# Minibinder substitutions against halobacterial TrmB

The binder covered a largely hydrophobic surface of the transcriptional regulator TrmB from Halobacteria, made up of a helix, the face of an adjoining sheet and the loops around them.

Target sequence, possibly a single domain of the protein: MSELFYVVDVGDPSETETRQLYQNTSEEVSVITNSFAYFDDVRPAVEDALERGIDISVLFLDPRLLPEAKAAVQVEIVDELASAYSQIDYRFSETVLPWRGTFIDPSMDYDSGKAIFLVEETDVPNHRRQAAITENGSFVAGMKQYFDLIWEYKSLVDRPSR

Starting binder, 63 residues: KKKKKKKKKFLKKLIKVAEKQLKILKNFLKDKGLSEEAKKFLKKFIKFLSFHKKLKKEKIKIQ

The two are predicted to dock like this:
């Protein structure tokens, strides 16, 4: 069977796909993000997943590596997660990863998982970017392995100050 | 020292993961039903992931 792979524009199309990931997950969600600025657009799906007992982990980028405006958005989202969504685990990556996005339900047997992600490009505005969607279990497992390595060995629990 | 050895082991693990993902991405390019937009995305991502892998290899050399 062919593995699903296609692209959508960043914006409403990618947000729709992201909400569907939260809706379709049965075990866990991992998020790699700079500031999680789109959180309000996926909030109902996040809340539903948490109510279903889904584990959600967020890897933000260290705010010292962000433009000031994005770091300001990030602190607002982090404060909200800390106060209202204490079930969500989050850390701050000390390094830029080659992609950003959301992936669900990785399997060490490579027989499950789905991801939406975009290439971490500098100097390209979001409205000119595309996100890819894939159900290739081996690729999603690789994303999880990369996530776990950064989480364990190259991330901060406390948000650094600018 | 232990910190230097631990960092080198971490970087080698990241490189191995990146190599596995690059193989998968290159296999996607062999799919003849792939849209031109998806081909463009894949070529871009292969280039970007290869660059990140090269940076990790360079960090190992300076240690």
């Amino acid at each position: 069977m062919s593995e699903l792979f296609y692209v959508v524009d960043v914006g409403d199309p990618s947000e729709t796909e992201t909400r569907q990931l939260y809706q379709n997950t049965s075990e866990e969600v991992s998020v790699i993000t700079n500031s999680f600025a789109y959180f309000d657009d996926v909030r109902p799906a996040v809340e539903d997943a948490l109510e279903r007992g889904i584990d959600i982990s967020v890897l933000f980028l260290d705010p010292r590596l962000l433009p000031e405006a994005k770091a300001a958005v990030q602190v607002e989202i982090v404060d909200e997660l800390a106060s209202a969504y204490s079930q969500i685990d989050y850390r701050f990556s000390e390094t830029v990863l080659p992609w950003r996005g959301t992936f669900i339900d990785p399997s060490m047997d490579y027989d499950s998982g789905k991801a939406i992600f975009l290439v971490e490009e500098t100097d390209v505005p979001n409205h000119r970017r595309q996100a890819a969607i894939t159900e290739n279990g081996s690729f999603v497992a690789g994303m999880k392995q990369y996530f776990d390595l950064i989480w364990e060995y190259k991330s901060l629990v406390d948000r650094p100050s600018r | 020292k232990k910190k230097k050895k631990k960092k080198k082991k971490f970087l080698k693990k990241l490189i191995k993961v990146a190599e596995k993902q690059l193989k998968i991405l290159k296999n996607f390019l062999k799919d003849k039903g792939l849209s031109e937009e998806a081909k463009k995305f894949l070529k871009k991502f292969i280039k970007f992931l290869s660059f990140h892998k090269k940076l990790k290899k360079e960090k190992i050399k300076i240690q």

The binder's first helix lay along the target helix running from S138 to Y153. Its second helix crossed the strands bearing target F5, F117 and V119 and reached the loop at target P98. Each variant carried one binder substitution and was compared with the incumbent, the best design up to that point. All structures and binding outcomes here were predicted in silico from a model of the interface, and none was measured.

## 1. L25Y

L25Y reduced predicted binding. Binder L25, in the first helix, had rested against target F139. The tyrosine variant could not be placed reliably, so its contacts were unknown, but a rigid ring may have fitted beside F139 less well than leucine.

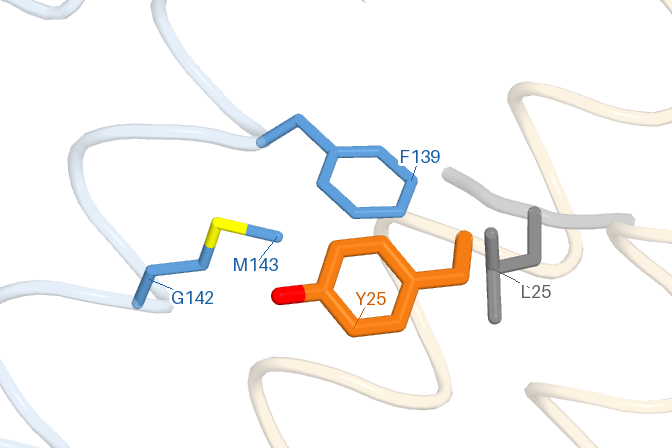
L25Y near target F139, G142 and M143, with the old side chain gray, the new one orange and target residues blue. The close-ups each come from a single predicted structure, whose polar contacts are dashed; the description keeps to bonds found in a majority of the models.

## 2. K13I

With K13I, predicted affinity fell sharply. Binder K13, also in the first helix, had touched target L149, and the variant had no dependable docked structure. Lysine can lay its flexible stem against a leucine while keeping its charge in water, which a short, branched isoleucine cannot imitate.

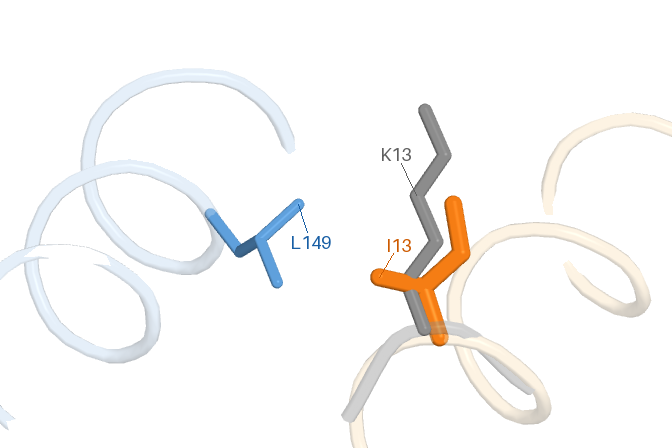
K13I beside target L149.

## 3. F10H

F10H underperformed in silico. Early in the first helix, binder F10 had nestled against target L149, I150, Y153 and K154. The variant's placement was uncertain. A smaller, more polar ring probably made a poorer cover for this mostly nonpolar patch.

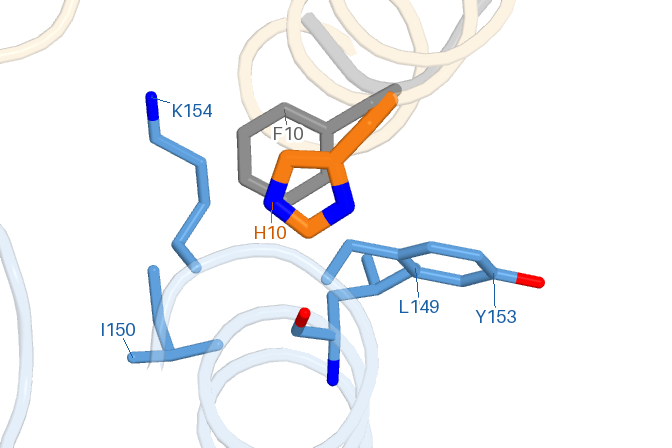
F10H with target L149, I150, Y153 and K154.

## 4. H52A

H52A was predicted to be severely damaging. Binder H52, in the second helix, had leaned on target P98, and with alanine the model settled on no clear arrangement. Rings stack well against proline, and a methyl group probably could not reach far enough to substitute.

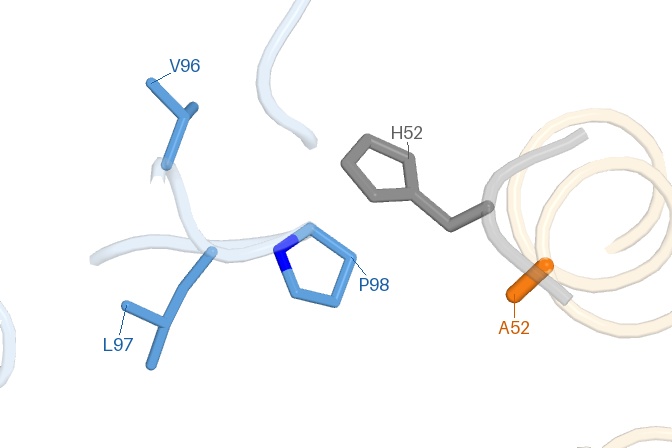
H52A next to target V96, L97 and P98.

## 5. F45W

The F45W variant ranked far lower than the incumbent. Binder F45, in the middle of the second helix, had sat among target W99, F117, V119 and F139. No trustworthy complex emerged with tryptophan, whose double ring was plausibly too large for that hydrophobic pocket.

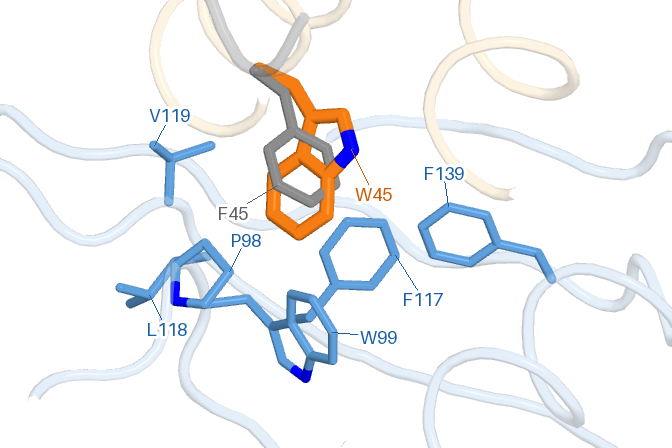
F45W among target P98, W99, F117, V119 and F139.

## 6. L14F

Predicted binding was greatly reduced by L14F. From the first helix, binder L14 had fitted against target Y146, L149 and I150. The variant's position was unresolved. Phenylalanine kept the site nonpolar, so its size and flat shape were the likelier problems.

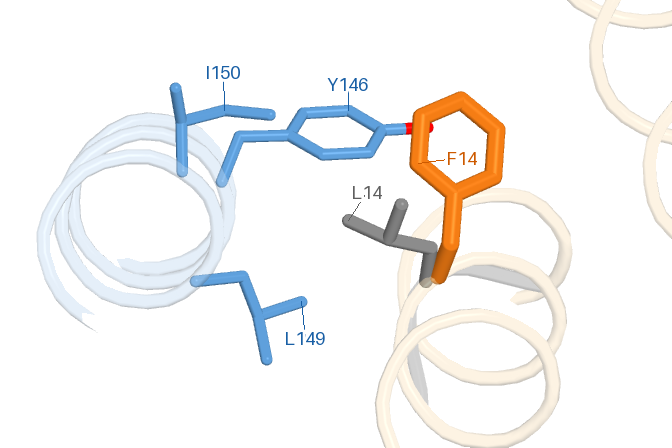
L14F against target Y146, L149 and I150.

## 7. A38I

A38I lowered predicted affinity. Binder A38, near the start of the second helix, had lain against target F5, and the variant did not dock convincingly. Alanine lets a helix approach an aromatic ring closely, and isoleucine may have held the two apart.

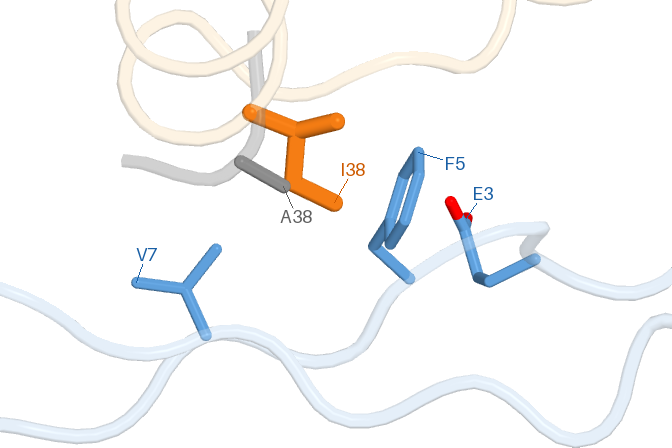
A38I near target E3, F5 and V7.

## 8. F41K

F41K underperformed badly in silico. Binder F41, in the second helix, had spread across the target's sheet, meeting F5, V7, F117, L118, V119, A131 and A132. The lysine variant gave no reliable complex. Losing the ring and bringing a charge onto this nonpolar floor probably both carried a cost.

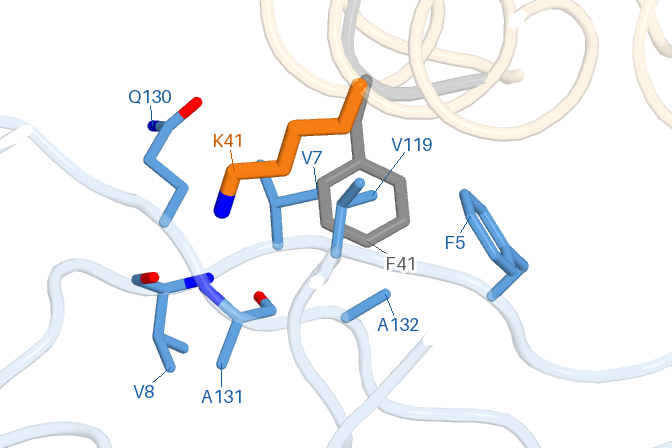
F41K, laid onto the earlier design's pose, with target F5, V7, V119, Q130, A131 and A132.

## 9. F41I

F41I also ranked lower, though by less than F41K. Its fit to the sheet that binder F41 had covered remained uncertain. Together, the two variants suggested that nonpolar character helped here, but that it took the reach and breadth of a ring to fill the site.

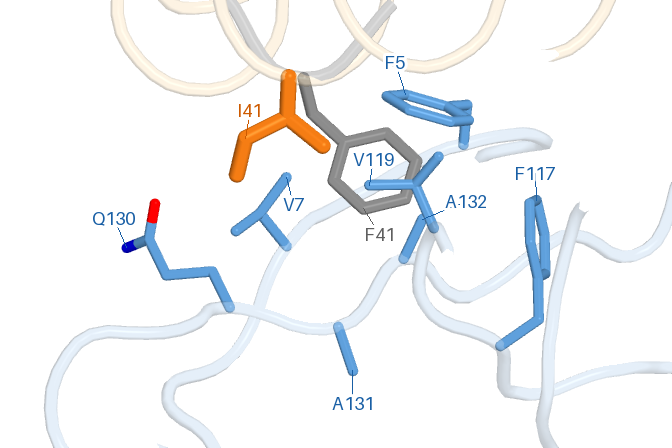
F41I over target F5, V7, F117, V119, A131 and A132.

## 10. L14W

L14W was predicted to be damaging. No dependable structure showed what replaced the contacts of binder L14 with target Y146, L149 and I150. Both aromatics tried here seemed less suitable than leucine, but simple crowding did not explain why the larger tryptophan fared less poorly than phenylalanine.

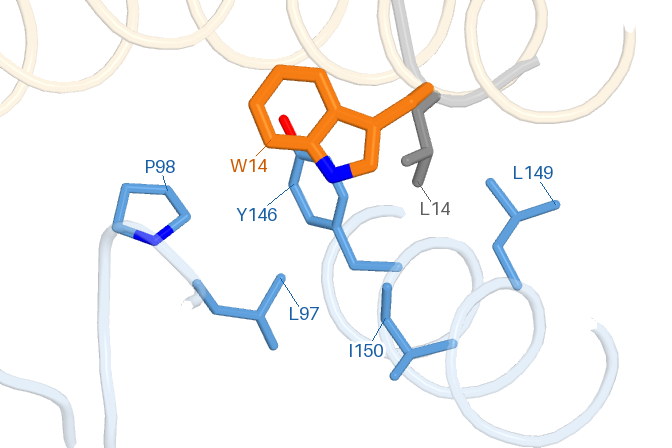
L14W with target L97, P98, Y146, L149 and I150.

## 11. L25F

Predicted affinity fell with L25F. The contact between binder L25 and target F139 gave way to an uncertain placement, as it had with tyrosine. Since phenylalanine has no hydroxyl, the ring common to both substitutions was the more likely cause.

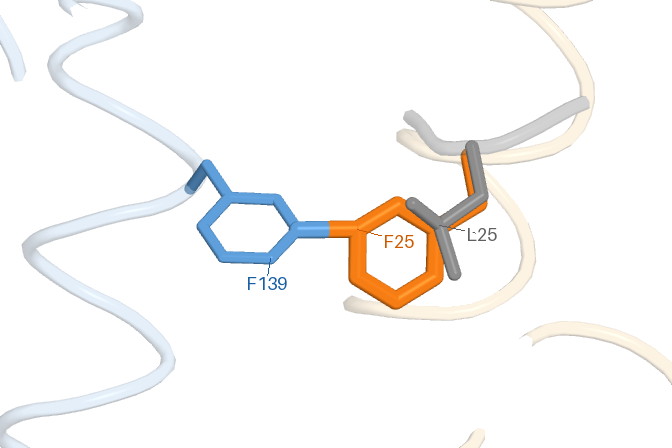
L25F beside target F139.

## 12. L42I

L42I greatly improved predicted binding. In the second helix, binder L42 had touched target F5, and I42 did the same, so the contacts did not explain the gain. Branching nearer the backbone may have given a closer fit against F5 or between the binder's own helices. The variant became the incumbent, and I42 was carried forward.

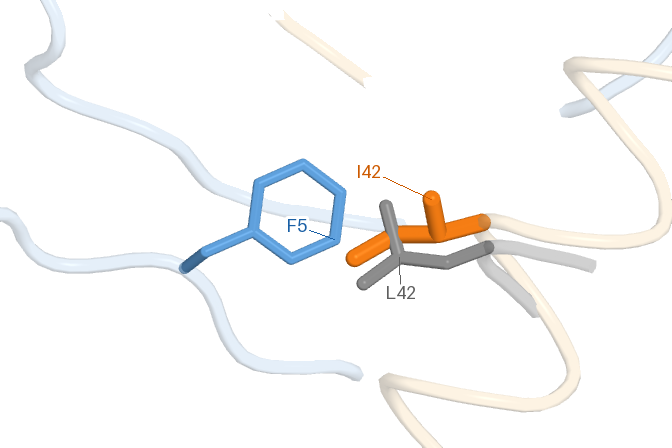
L42I against target F5.

## 13. H52E

H52E ranked far below the new incumbent. Binder H52 had been touching target L97 and P98, whereas E52 made no persistent contact with the target. Across the interface, binder Q21 also lost its hydrogen bond to the backbone of target F139. A carboxylate probably preferred water to this nonpolar loop, and the distant loss hinted at a wider shift in the binder's seating.

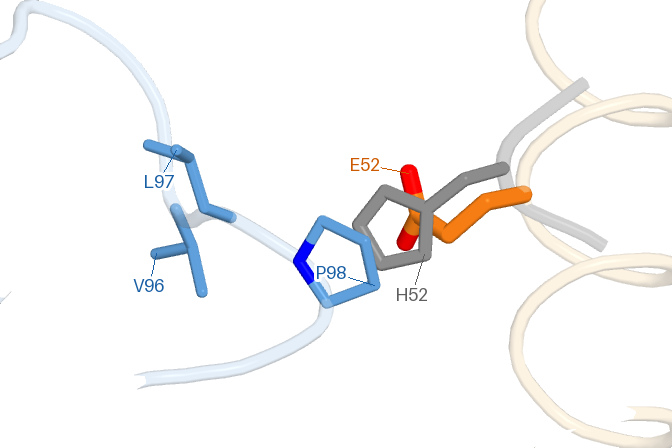
H52E near target V96, L97 and P98.

## 14. I24W

Predicted binding dropped steeply with I24W. Binder I24, in the first helix, had rested on target S138 and F139 at the start of the target helix. The variant could not be positioned with any certainty, and there may have been too little room for an indole ring.

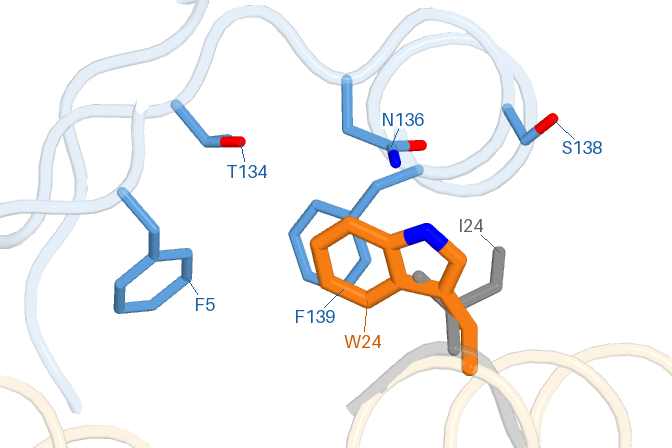
I24W, laid onto the earlier design's pose, near target F5, T134, N136, S138 and F139.

## 15. V17M

V17M was predicted to be highly damaging. Binder V17, in the first helix, had sat against target G142, Q145 and Y146, and no clear docking mode was found for methionine. Compact valine probably suited the shallow hollow beside the glycine better than a long side chain.

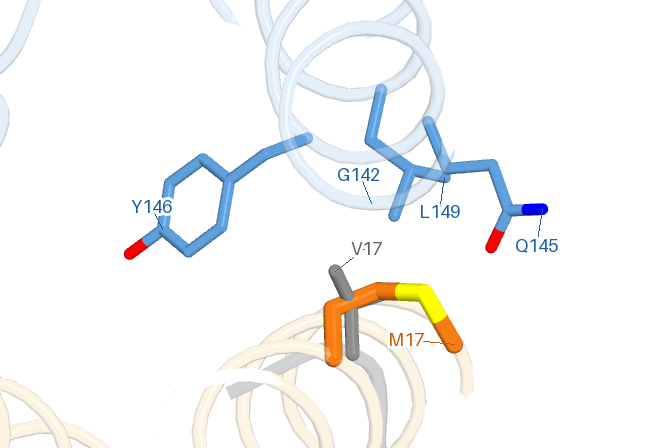
V17M with target G142, Q145, Y146 and L149.

## 16. Q21M

Q21M outperformed the incumbent in silico. Binder Q21, in the first helix, had touched target F139 and G142 and hydrogen-bonded to the backbone of F139. Methionine gave up that bond, kept both neighbors and also reached target W99 and M143. Filling this hydrophobic recess with a flexible, nonpolar chain apparently outweighed the lost bond. M21 was carried forward with I42 in the new incumbent.

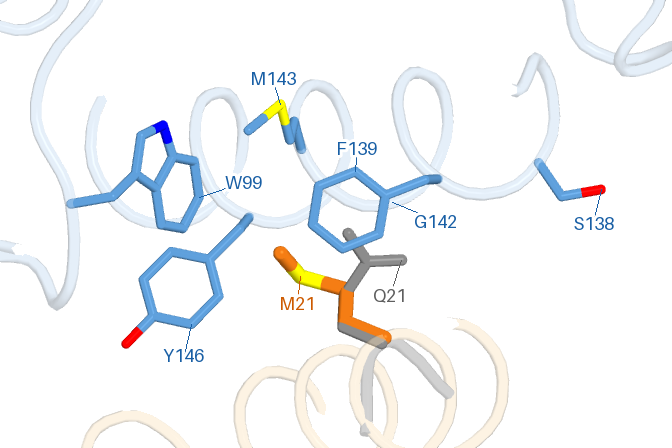
Q21M among target W99, F139, G142 and M143.

## 17. F45H

With F45H, predicted affinity fell a long way. In the incumbent, binder F45 had contacted target P98, W99, F117, V119 and F139, while the histidine variant had no credible placement. Its smaller ring probably underfilled the pocket and brought polar nitrogens into nonpolar surroundings.

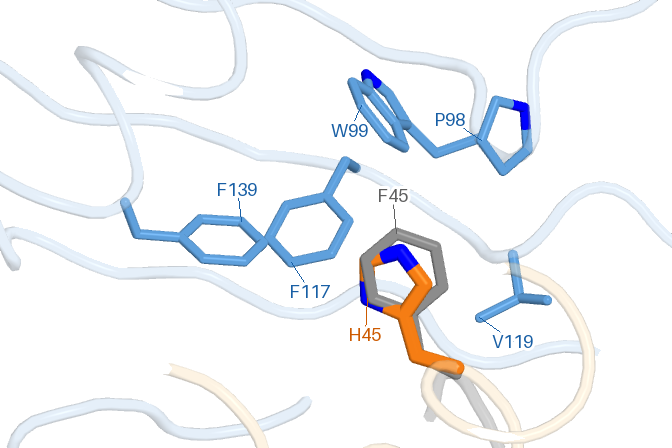
F45H among target P98, W99, F117, V119 and F139.

## 18. H52D

H52D strongly underperformed in silico. Binder H52 had lain against target P98, and the aspartate variant's arrangement was unresolved. Alanine had fared poorly too, so negative charge could not be the whole explanation at this position. All three replacements removed the ring, which pointed to its contact with the proline.

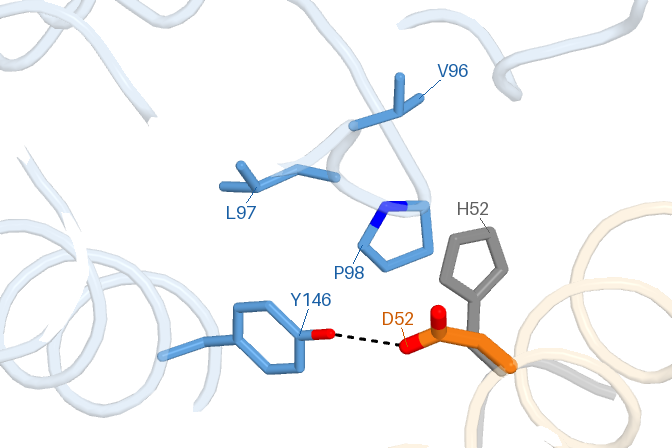
H52D near target V96, L97, P98 and Y146.

## 19. F45Y

Predicted binding was much reduced by F45Y. Binder Y45 kept the phenylalanine's contacts with target W99, F117, V119 and F139 but lost P98. Elsewhere, binder F41 lost target V119, binder F48 lost target E121, and binder H52 gained target V96. Accommodating the hydroxyl may have nudged the second helix out of place. Taken with F45W and F45H, this suggested a pocket sensitive to both size and polarity.

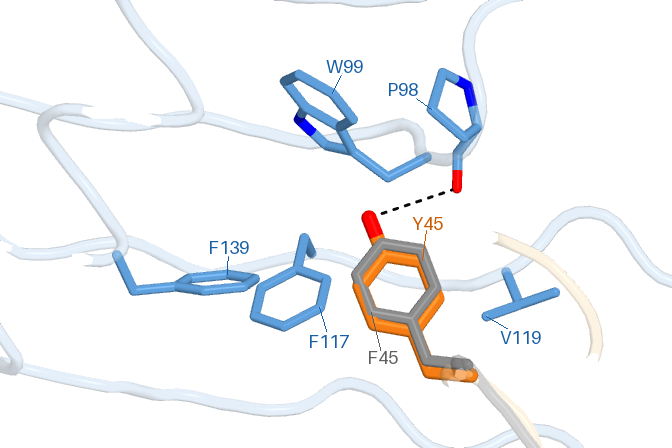
F45Y among target P98, W99, F117, V119 and F139.

## The best design

The best design was Q21M/L42I, which ranked far higher than the starting binder and had a confidently predicted interface.

Final sequence: KKKKKKKKKFLKKLIKVAEKMLKILKNFLKDKGLSEEAKKFIKKFIKFLSFHKKLKKEKIKIQ

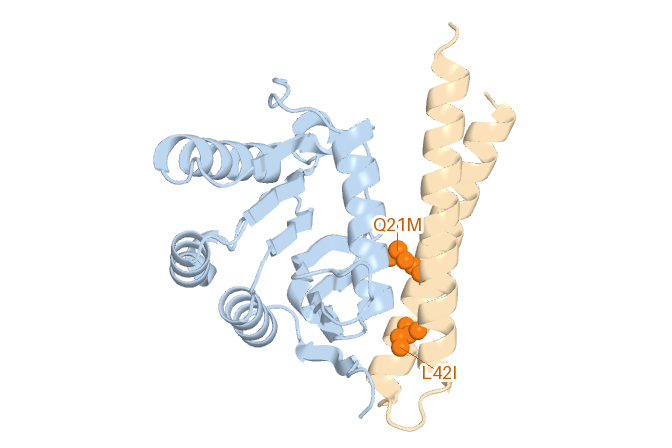
The whole final complex, with the target pale blue, the binder pale orange and the side chains changed by Q21M/L42I as orange spheres.

## What the target wants from a binder

The predictions favored a closely fitted hydrophobic interface centered on binder F41 and F45. F41 covered the sheet around target F5, V7 and F117, and F45 occupied the pocket by target W99, V119 and F139. Phenylalanine was preferred to every replacement tried at either position. Nearby, the model favored a small A38 and a beta-branched I42 against target F5, and the ring of H52 against target P98.

Along the target helix, the predictions favored aromatic F10, the long stem of K13, aliphatic L14, I24 and L25, and compact V17. At binder position 21, methionine reaching toward target W99 and M143 was preferred to a hydrogen-bonding glutamine.

Several other final contacts were never tested by substitution. Binder F28 and L34 touched target F5, and binder F48 and L49 touched target P98. Binder K20 and E37 hydrogen-bonded to target Q145 and Q130, respectively, and binder K44 formed a salt bridge with target E121.

The predictions argued against aromatics at binder positions 14, 24 and 25, larger side chains at 17 and 38, isoleucine at 13, polar groups at 10, 41 and 45, and alanine or acidic residues at 52. Both predicted gains came from nonpolar side chains about the size of those they replaced.